Scientist: The target is LY86 protein from Bos: MKGFAAALLIWTLLSPRRAGGEAWPTHTACRNGNLQVLYQSCDPLQDFGFSVDQCARQLKPNINIRFGMVLREDIEQLFLDVALFSKGLSILNFSYPVCEVDLPKFSFCGRRKGEQIYYAGPINNPGFEIPEGDYQVLLELYNQDHATVACANATVLYS

The starting minibinder is: QSRFLRRFREFVEQFEENLERLRERFEENGEDDEEEFEEMLEIFFKFFRIALYIFLFFEEQNQ

Co-folded model of the target and the binder:
């Protein structure tokens, strides 16, 4: 928590608010050996913080992720869209409802515009093995009014 | 539980749509790309398995 929170605070203080013209910086979410995960915000209005505590071909069962941002939209409901690409070809697209009105799955569900949210916790996995190759992953979070909450263009490099 | 079953059905339907899109692209590119199509299918199913576990993880947060 301390390292992520401090890094997020430093990032927001050192990065000017962007208003058109320039792309957000590319961040390294994790890097180890032959595997590297990079991301860049595709939301023209804000950047966000994200990190992963594992970066290995063979993932251990508990992957701890951290992300943080200030909400520009209410999130009574929150939806995640994922698009995976390999060699410019769309391989897999799917959507999932992360926050539903009557099921508070996560503590950040139901938060209001202007509030700061943090998530730090495990994603359980049975020992995923990341396929070799380079992949692009587009992730978008939308609320109940179809307003973008966060957008990430991620690159997974594994050779 | 009918909510879980509805969400699971929707998830599976998305998978089926993605698979059909991959098949259509192979047909458009011709049969001489069969080895590349098989490679793409292998990647598709590996990532689908990851997506399925993430789906199940999110469903566990409801319970």
């Amino acid at each position: 928590m301390k390292g992520f929170a401090a890094a997020l605070l430093i990032w927001t203080l050192l990065s000017p608010r962007r208003a058109g013209g320039e792309a957000w910086p590319t961040h390294t979410a994790c890097r180890n050996g032959n595997l590297q995960v990079l991301y860049q915000s595709c939301d023209p209005l804000q950047d966000f913080g994200f990190s992963v505590d594992q970066c290995a071909r063979q993932l251990k069962p508990n992957i701890n992720i951290r992300f943080g941002m200030v909400l520009r939209e209410d999130i009574e409901q929150l939806f995640l869209d994922v698009a995976l690409f390999s060699k410019g070809l769309s391989i897999l697209n799917f959507s999932y409802p992360v926050c539903e009105v009557d099921l508070p799955k996560f503590s950040f569900c139901g938060r209001r515009k202007g509030e700061q949210i943090y998530y730090a916790g495990p994603i359980n996995n049975p020992g995923f093995e990341i396929p070799e190759g380079d992949y692009q992953v587009l992730l978008e979070l939308y609320n109940q009014d179809h307003a973008t909450v966060a957008c990430a263009n991620a690159t997974v490099l594994y050779s | 539980q009918s909510r879980f079953l509805r969400r699971f059905r929707e998830f599976v339907e998305q998978f089926e749509e993605n698979l059909e899109r991959l098949r259509e692209r192979f047909e458009e590119n011709g049969e001489d790309d069969e080895e590349e199509f098989e490679e793409m299918l292998e990647i598709f199913f590996k990532f689908f398995r990851i997506a399925l576990y993430i789906f199940l993880f999110f469903e566990e947060q409801n319970q």

Colleague: Every structure and binding outcome here is predicted, not measured.

Scientist: Would R49L/E59K make a stronger or a weaker candidate?

Colleague: Weaker, by prediction, so the start remains our reference, the best design so far. Binder E59 hydrogen-bonds to target Y96, while K59 finds no steady partner. Binder R49 only grazes target F128, and L49 has no lasting contact. The pose also shifts, loosening binder Q14 from target F94 and S95. The lost Y96 bond is a plausible cause.

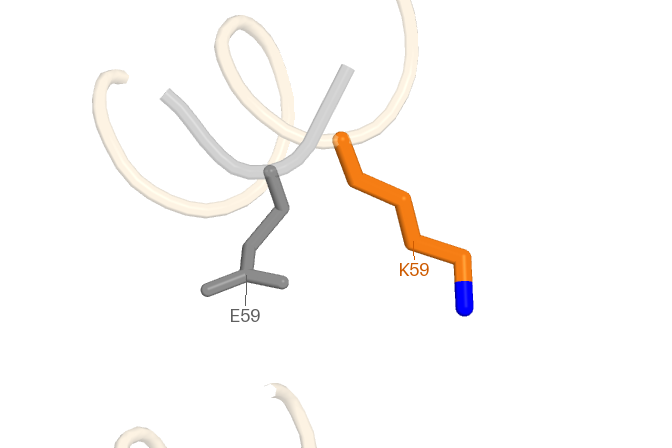
E59K, with the old binder laid onto the new pose, the old side chain gray and the new orange; target residues, blue in close-ups, are too distant to appear. Only one of the repeated predictions is pictured each time, with dashes for its possible hydrogen bonds; only those that persist from model to model count as bonds in the text.

Scientist: How does N18S/F57W affect the favourability of binding?

Colleague: It is predicted to rise, and this becomes the reference. In helix 2, binder F57 touches target I123, while the larger tryptophan also reaches F106 and Y119. In helix 1, serine keeps asparagine's hydrogen bond to the target's N93 backbone. Broader aromatic contact may explain the gain, though neither mutation is tested alone.

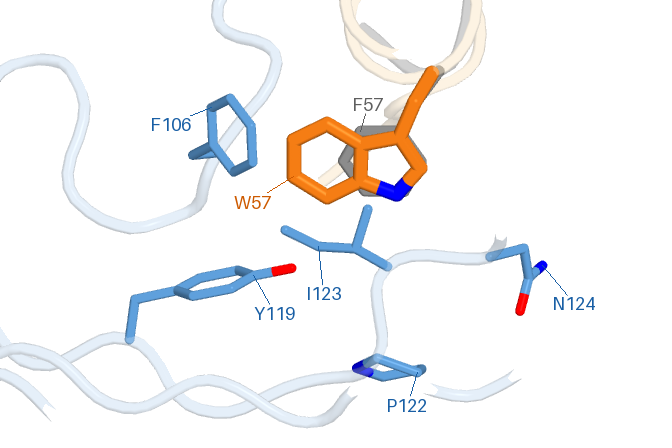
F57W beside target F106, Y119 and I123.

Scientist: Up, down or flat: what does F11L/I43S/Q61R do to binding?

Colleague: Down, in the prediction, so the reference stays. Binder L11 still meets target F94, and binder R61 still meets target F106. Serine 43 trades nonpolar contact with target Y135 for a hydrogen bond. The partners persist, but the smaller side chains at 11 and 43 may bury less hydrophobic surface.

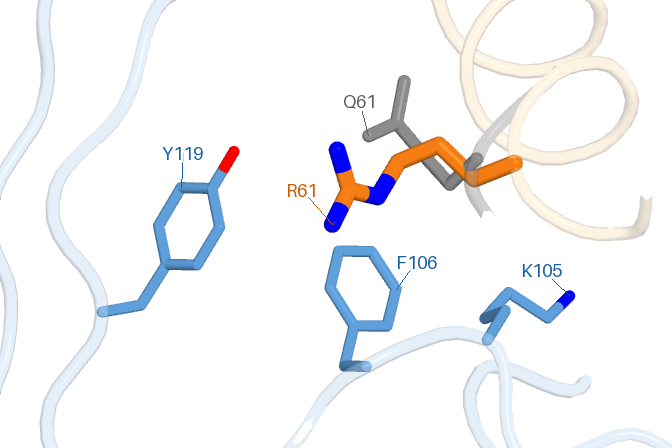
Q61R beside target K105, F106 and Y119.

Scientist: Is F26V/E59K a stronger or a weaker candidate?

Colleague: Far weaker, as modelled, and it is dropped. Shrinking binder F26 removes its contact with target L89, and K59 again forfeits the bond to target Y96. A positive charge near target K105 may also be unwelcome, though the mutations' effects cannot be separated.

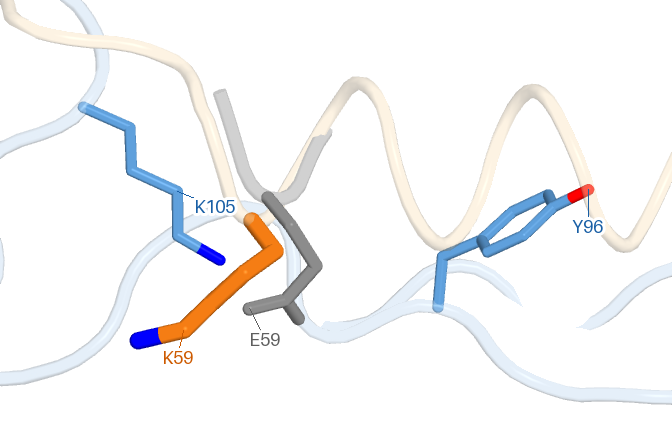
E59K beside target Y96 and K105.

Scientist: What happens to the favourability of binding with L22I/F47W?

Colleague: It is computed to go up, making a new reference. Binder W47 keeps phenylalanine's contacts with target L84, P131 and Y135 and adds I130, suggesting this hydrophobic patch has room for a larger ring. Binder I22 rests against target I91, which leucine only brushes. Binder R21 also gains hydrogen bonds to target S90, so the credit may be shared.

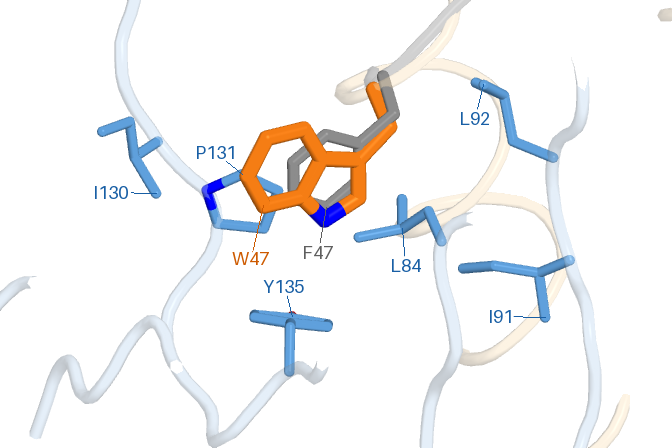
F47W among target L84, I130, P131 and Y135.

Scientist: Up, down or flat for K46D/Q63F?

Colleague: Predicted binding is flat, and neither is kept. Binder position 46 touches target P131 with either charge. At the binder's tail, F63 gives up a backbone hydrogen bond with target K105 but keeps F106 and adds S107, perhaps an even trade.

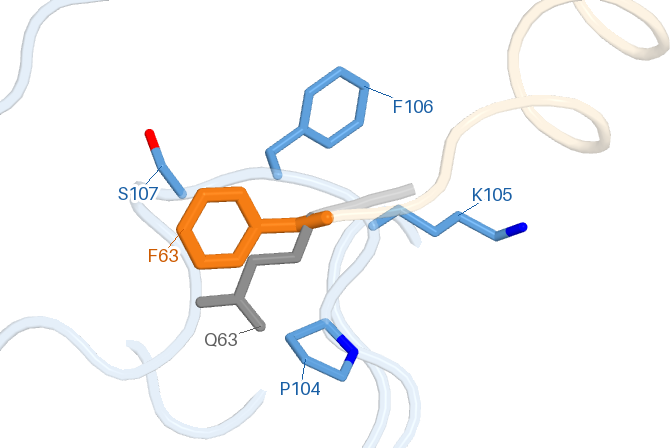
Q63F beside target K105, F106 and S107.

Scientist: Would Q14R/F44V bind more strongly or more weakly?

Colleague: Neither; it is modelled as about equivalent, so the reference holds. Binder R14 loses glutamine's hydrogen bonds to the target backbone at F94 and S95. Meanwhile binder V44 settles against target I91 and L92, and that nonpolar contact may compensate.

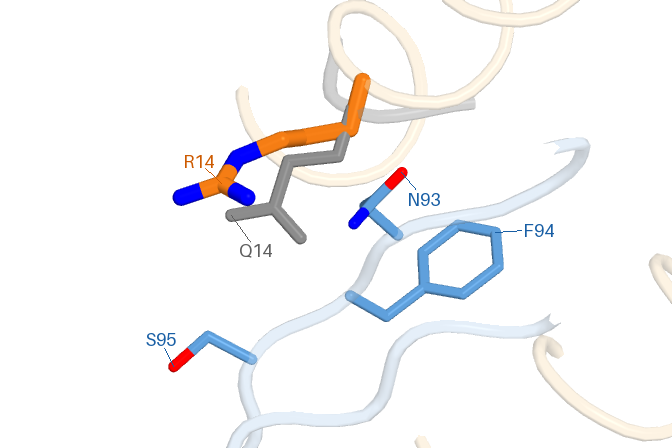
Q14R beside target N93, F94 and S95.

Scientist: How does R25A/F45E/Y53G affect favourability?

Colleague: It is essentially unaffected in the prediction, and the reference stands. Binder A25 still touches target L89, and position 45 has no steady target contact either way. Glycine 53 removes a ring lying against target P126 and F128. Binder M40 and W57 pick up target S86 and N124 respectively, but the contacts don't clearly explain the tolerance.

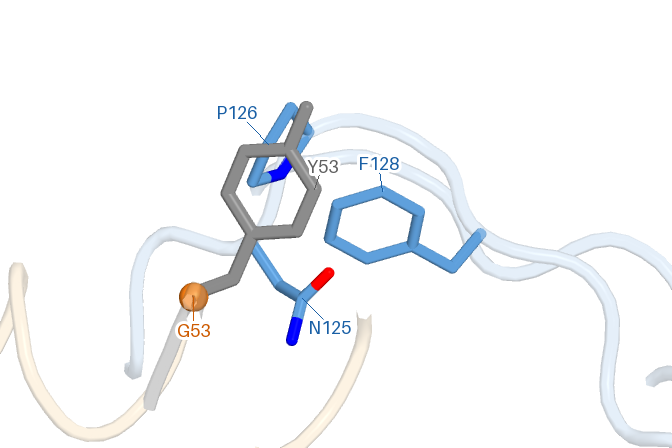
Y53G beside target N125, P126 and F128.

Scientist: Does F11K/R21H send binding up, down or nowhere?

Colleague: Down, by prediction, so both are discarded. Binder K11 swaps aromatic contact with target F94 for a hydrogen bond to the S95 backbone. Binder H21 touches target S90 but lacks the longer arginine's bonds to S90 and N93. Either loss could matter along this strand.

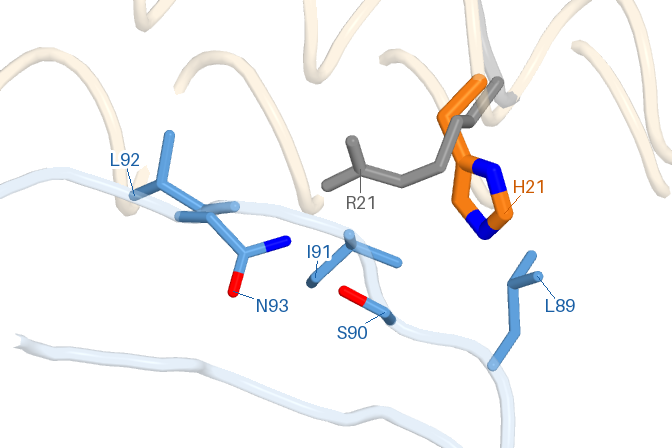
R21H beside target L89, S90 and N93.

Scientist: Stronger or weaker with R25K/Q63L?

Colleague: About equivalent, as computed, so nothing carries forward. Binder K25 touches target L89 as arginine does. Binder L63 lets go of target K105 and F106, suggesting the last residue contributes little.

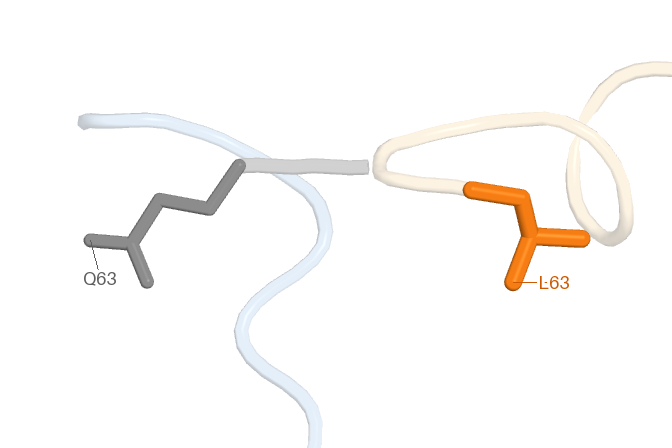
Q63L, with the old binder laid onto the new pose and no target residue near enough to draw.

Scientist: Does I43A/F55Y/Q61Y change how favourable binding is?

Colleague: Hardly, the prediction says, and the reference remains. Binder A43 still touches target Y135, and binder Y55 keeps an aromatic ring against target Y96. In the binder's tail, Y61 adds target K105 alongside F106. The mutated positions all keep their partners, which may explain the tie.

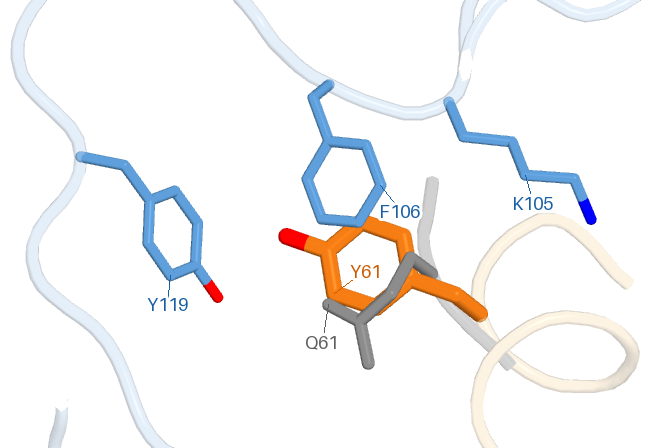
Q61Y beside target K105, F106 and Y119.

Scientist: Up, down or flat with Q14H/F55V?

Colleague: Predicted binding goes down, and neither is retained. Binder H14 touches target N93 and F94 without glutamine's backbone bonds. Binder V55 contacts target F94 and Y96 but offers no ring. Since the Q14R design loses those bonds without an overall penalty, I suspect the missing ring.

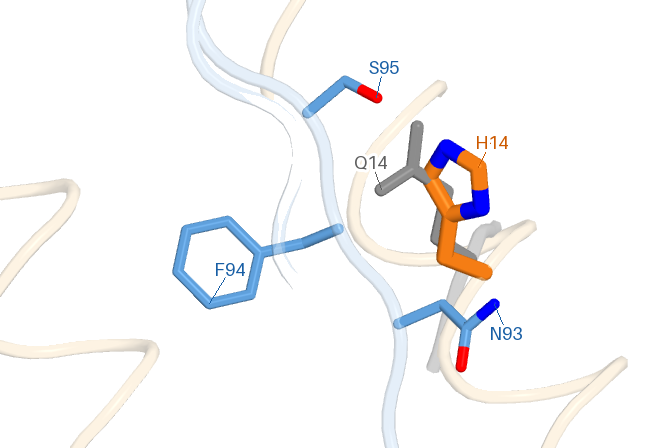
Q14H beside target N93, F94 and S95.

Scientist: Would R25E/I54V/F58Y be a stronger or a weaker candidate?

Colleague: Weaker, as modelled, leaving the reference in place. Binder F58 nestles among target L80, Y96, V98 and F106. Tyrosine loses L80 and V98, despite a backbone bond to target K105, and neighbouring binder W57 loses target F106. The hydroxyl may suit that hydrophobic pocket poorly. Binder E25 keeps target L89 and binder V54 meets target I123, though either could contribute.

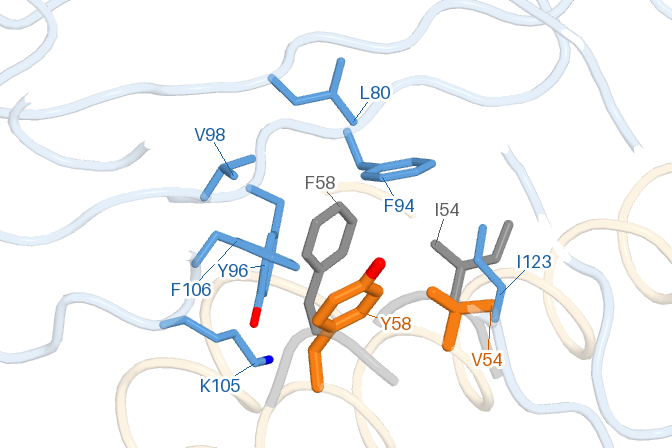
F58Y and I54V among target L80, Y96, V98, F106 and I123.

Scientist: How is favourability affected by F48L/Q63H?

Colleague: It is predicted to stay about level, so neither is adopted. Binder position 48 only skims target L92 either way. Binder H63 keeps the backbone bond to target K105 and touches K105, F106 and S107. Extra contact at the tail again seems to buy little.

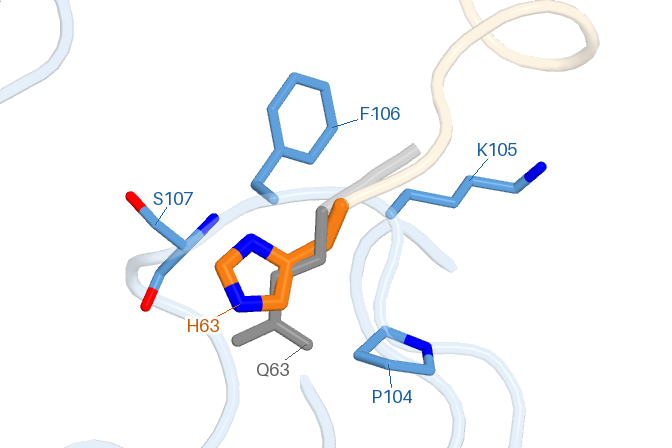
Q63H beside target K105, F106 and S107.

Scientist: Up, down or flat for F11H/R25I/F55L?

Colleague: Down, as computed, and the reference is unchanged. Binder H11 touches target F94 and Y96, I25 keeps target L89, and L55 keeps target Y96. However, binder Q14, S18 and R21 lose hydrogen bonds to the target backbone. Replacing the phenylalanines may alter how helix 1 sits along the strand.

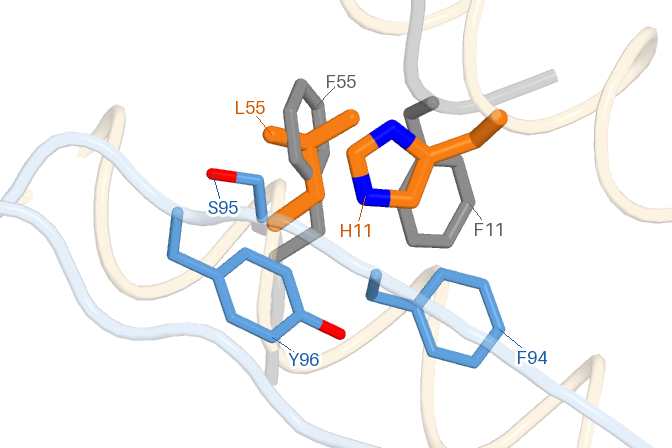
F11H and F55L beside target F94, S95 and Y96.

Scientist: Is F15M/R49P/N62G stronger or weaker?

Colleague: Stronger, by prediction, and it becomes the reference. The mutated residues' contacts don't explain why. Binder M15 touches target L92 and F94 as phenylalanine does, while P49 and G62 merely graze the target, and proline usually strains a helix. The gain may be indirect: binder E39 forms a salt bridge with target K87, and binder M40 and I43 gain target L89 and I91 respectively.

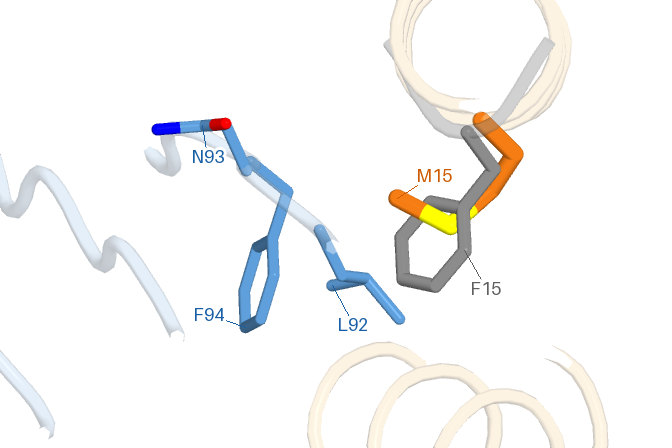
F15M beside target L92, N93 and F94.

Scientist: What does M40A/K46R do to favourability?

Colleague: Little is predicted to change, so neither is kept. Binder A40 largely withdraws from target L89 and I91, while binder R46 stays against target P131. Binder F26 gains contact with target L89, possibly covering for methionine.

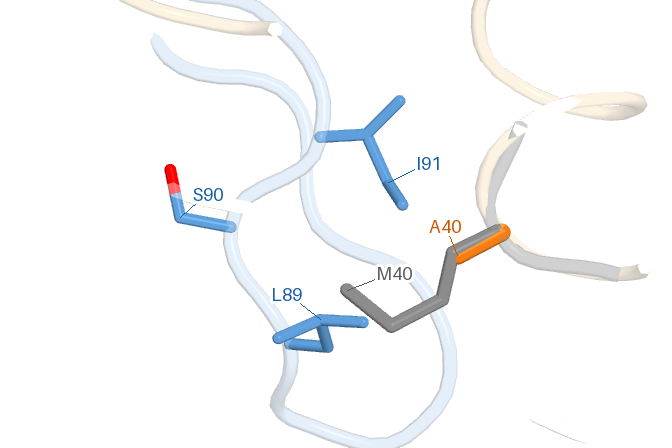
M40A beside target L89, S90 and I91.

Scientist: Which design is best overall?

Colleague: The one carrying F15M/N18S/L22I/F47W/R49P/F57W/N62G. It is predicted to bind far better than the start, with a confidently modelled interface: QSRFLRRFREFVEQMEESLERIRERFEENGEDDEEEFEEMLEIFFKWFPIALYIFLWFEEQGQ

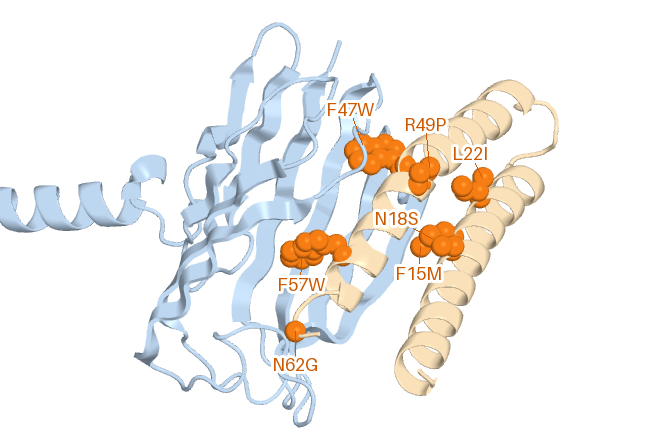
The final complex, target pale blue and binder pale orange, with side chains that differ from the start as orange spheres.

Scientist: What does this target want from a binder?

Colleague: The predictions favour large aromatics on helix 2: W47 against target L84, P131 and Y135, W57 against target F106, Y119 and I123, F58 beside target L80 and V98, and a ring at 55 against target Y96, which binder E59 also hydrogen-bonds. On helix 1 they favour F11 and a hydrophobic residue at 15 over target F94, with polar S18 and R21 bonding to target N93.

Binder positions 25, 46 and 63 appear tolerant. The predictions disfavour designs with lysine at 59, tyrosine at 58, an aliphatic residue at 55 or a replacement for F11. Because the mutations always come in groups, each of these preferences remains an inference.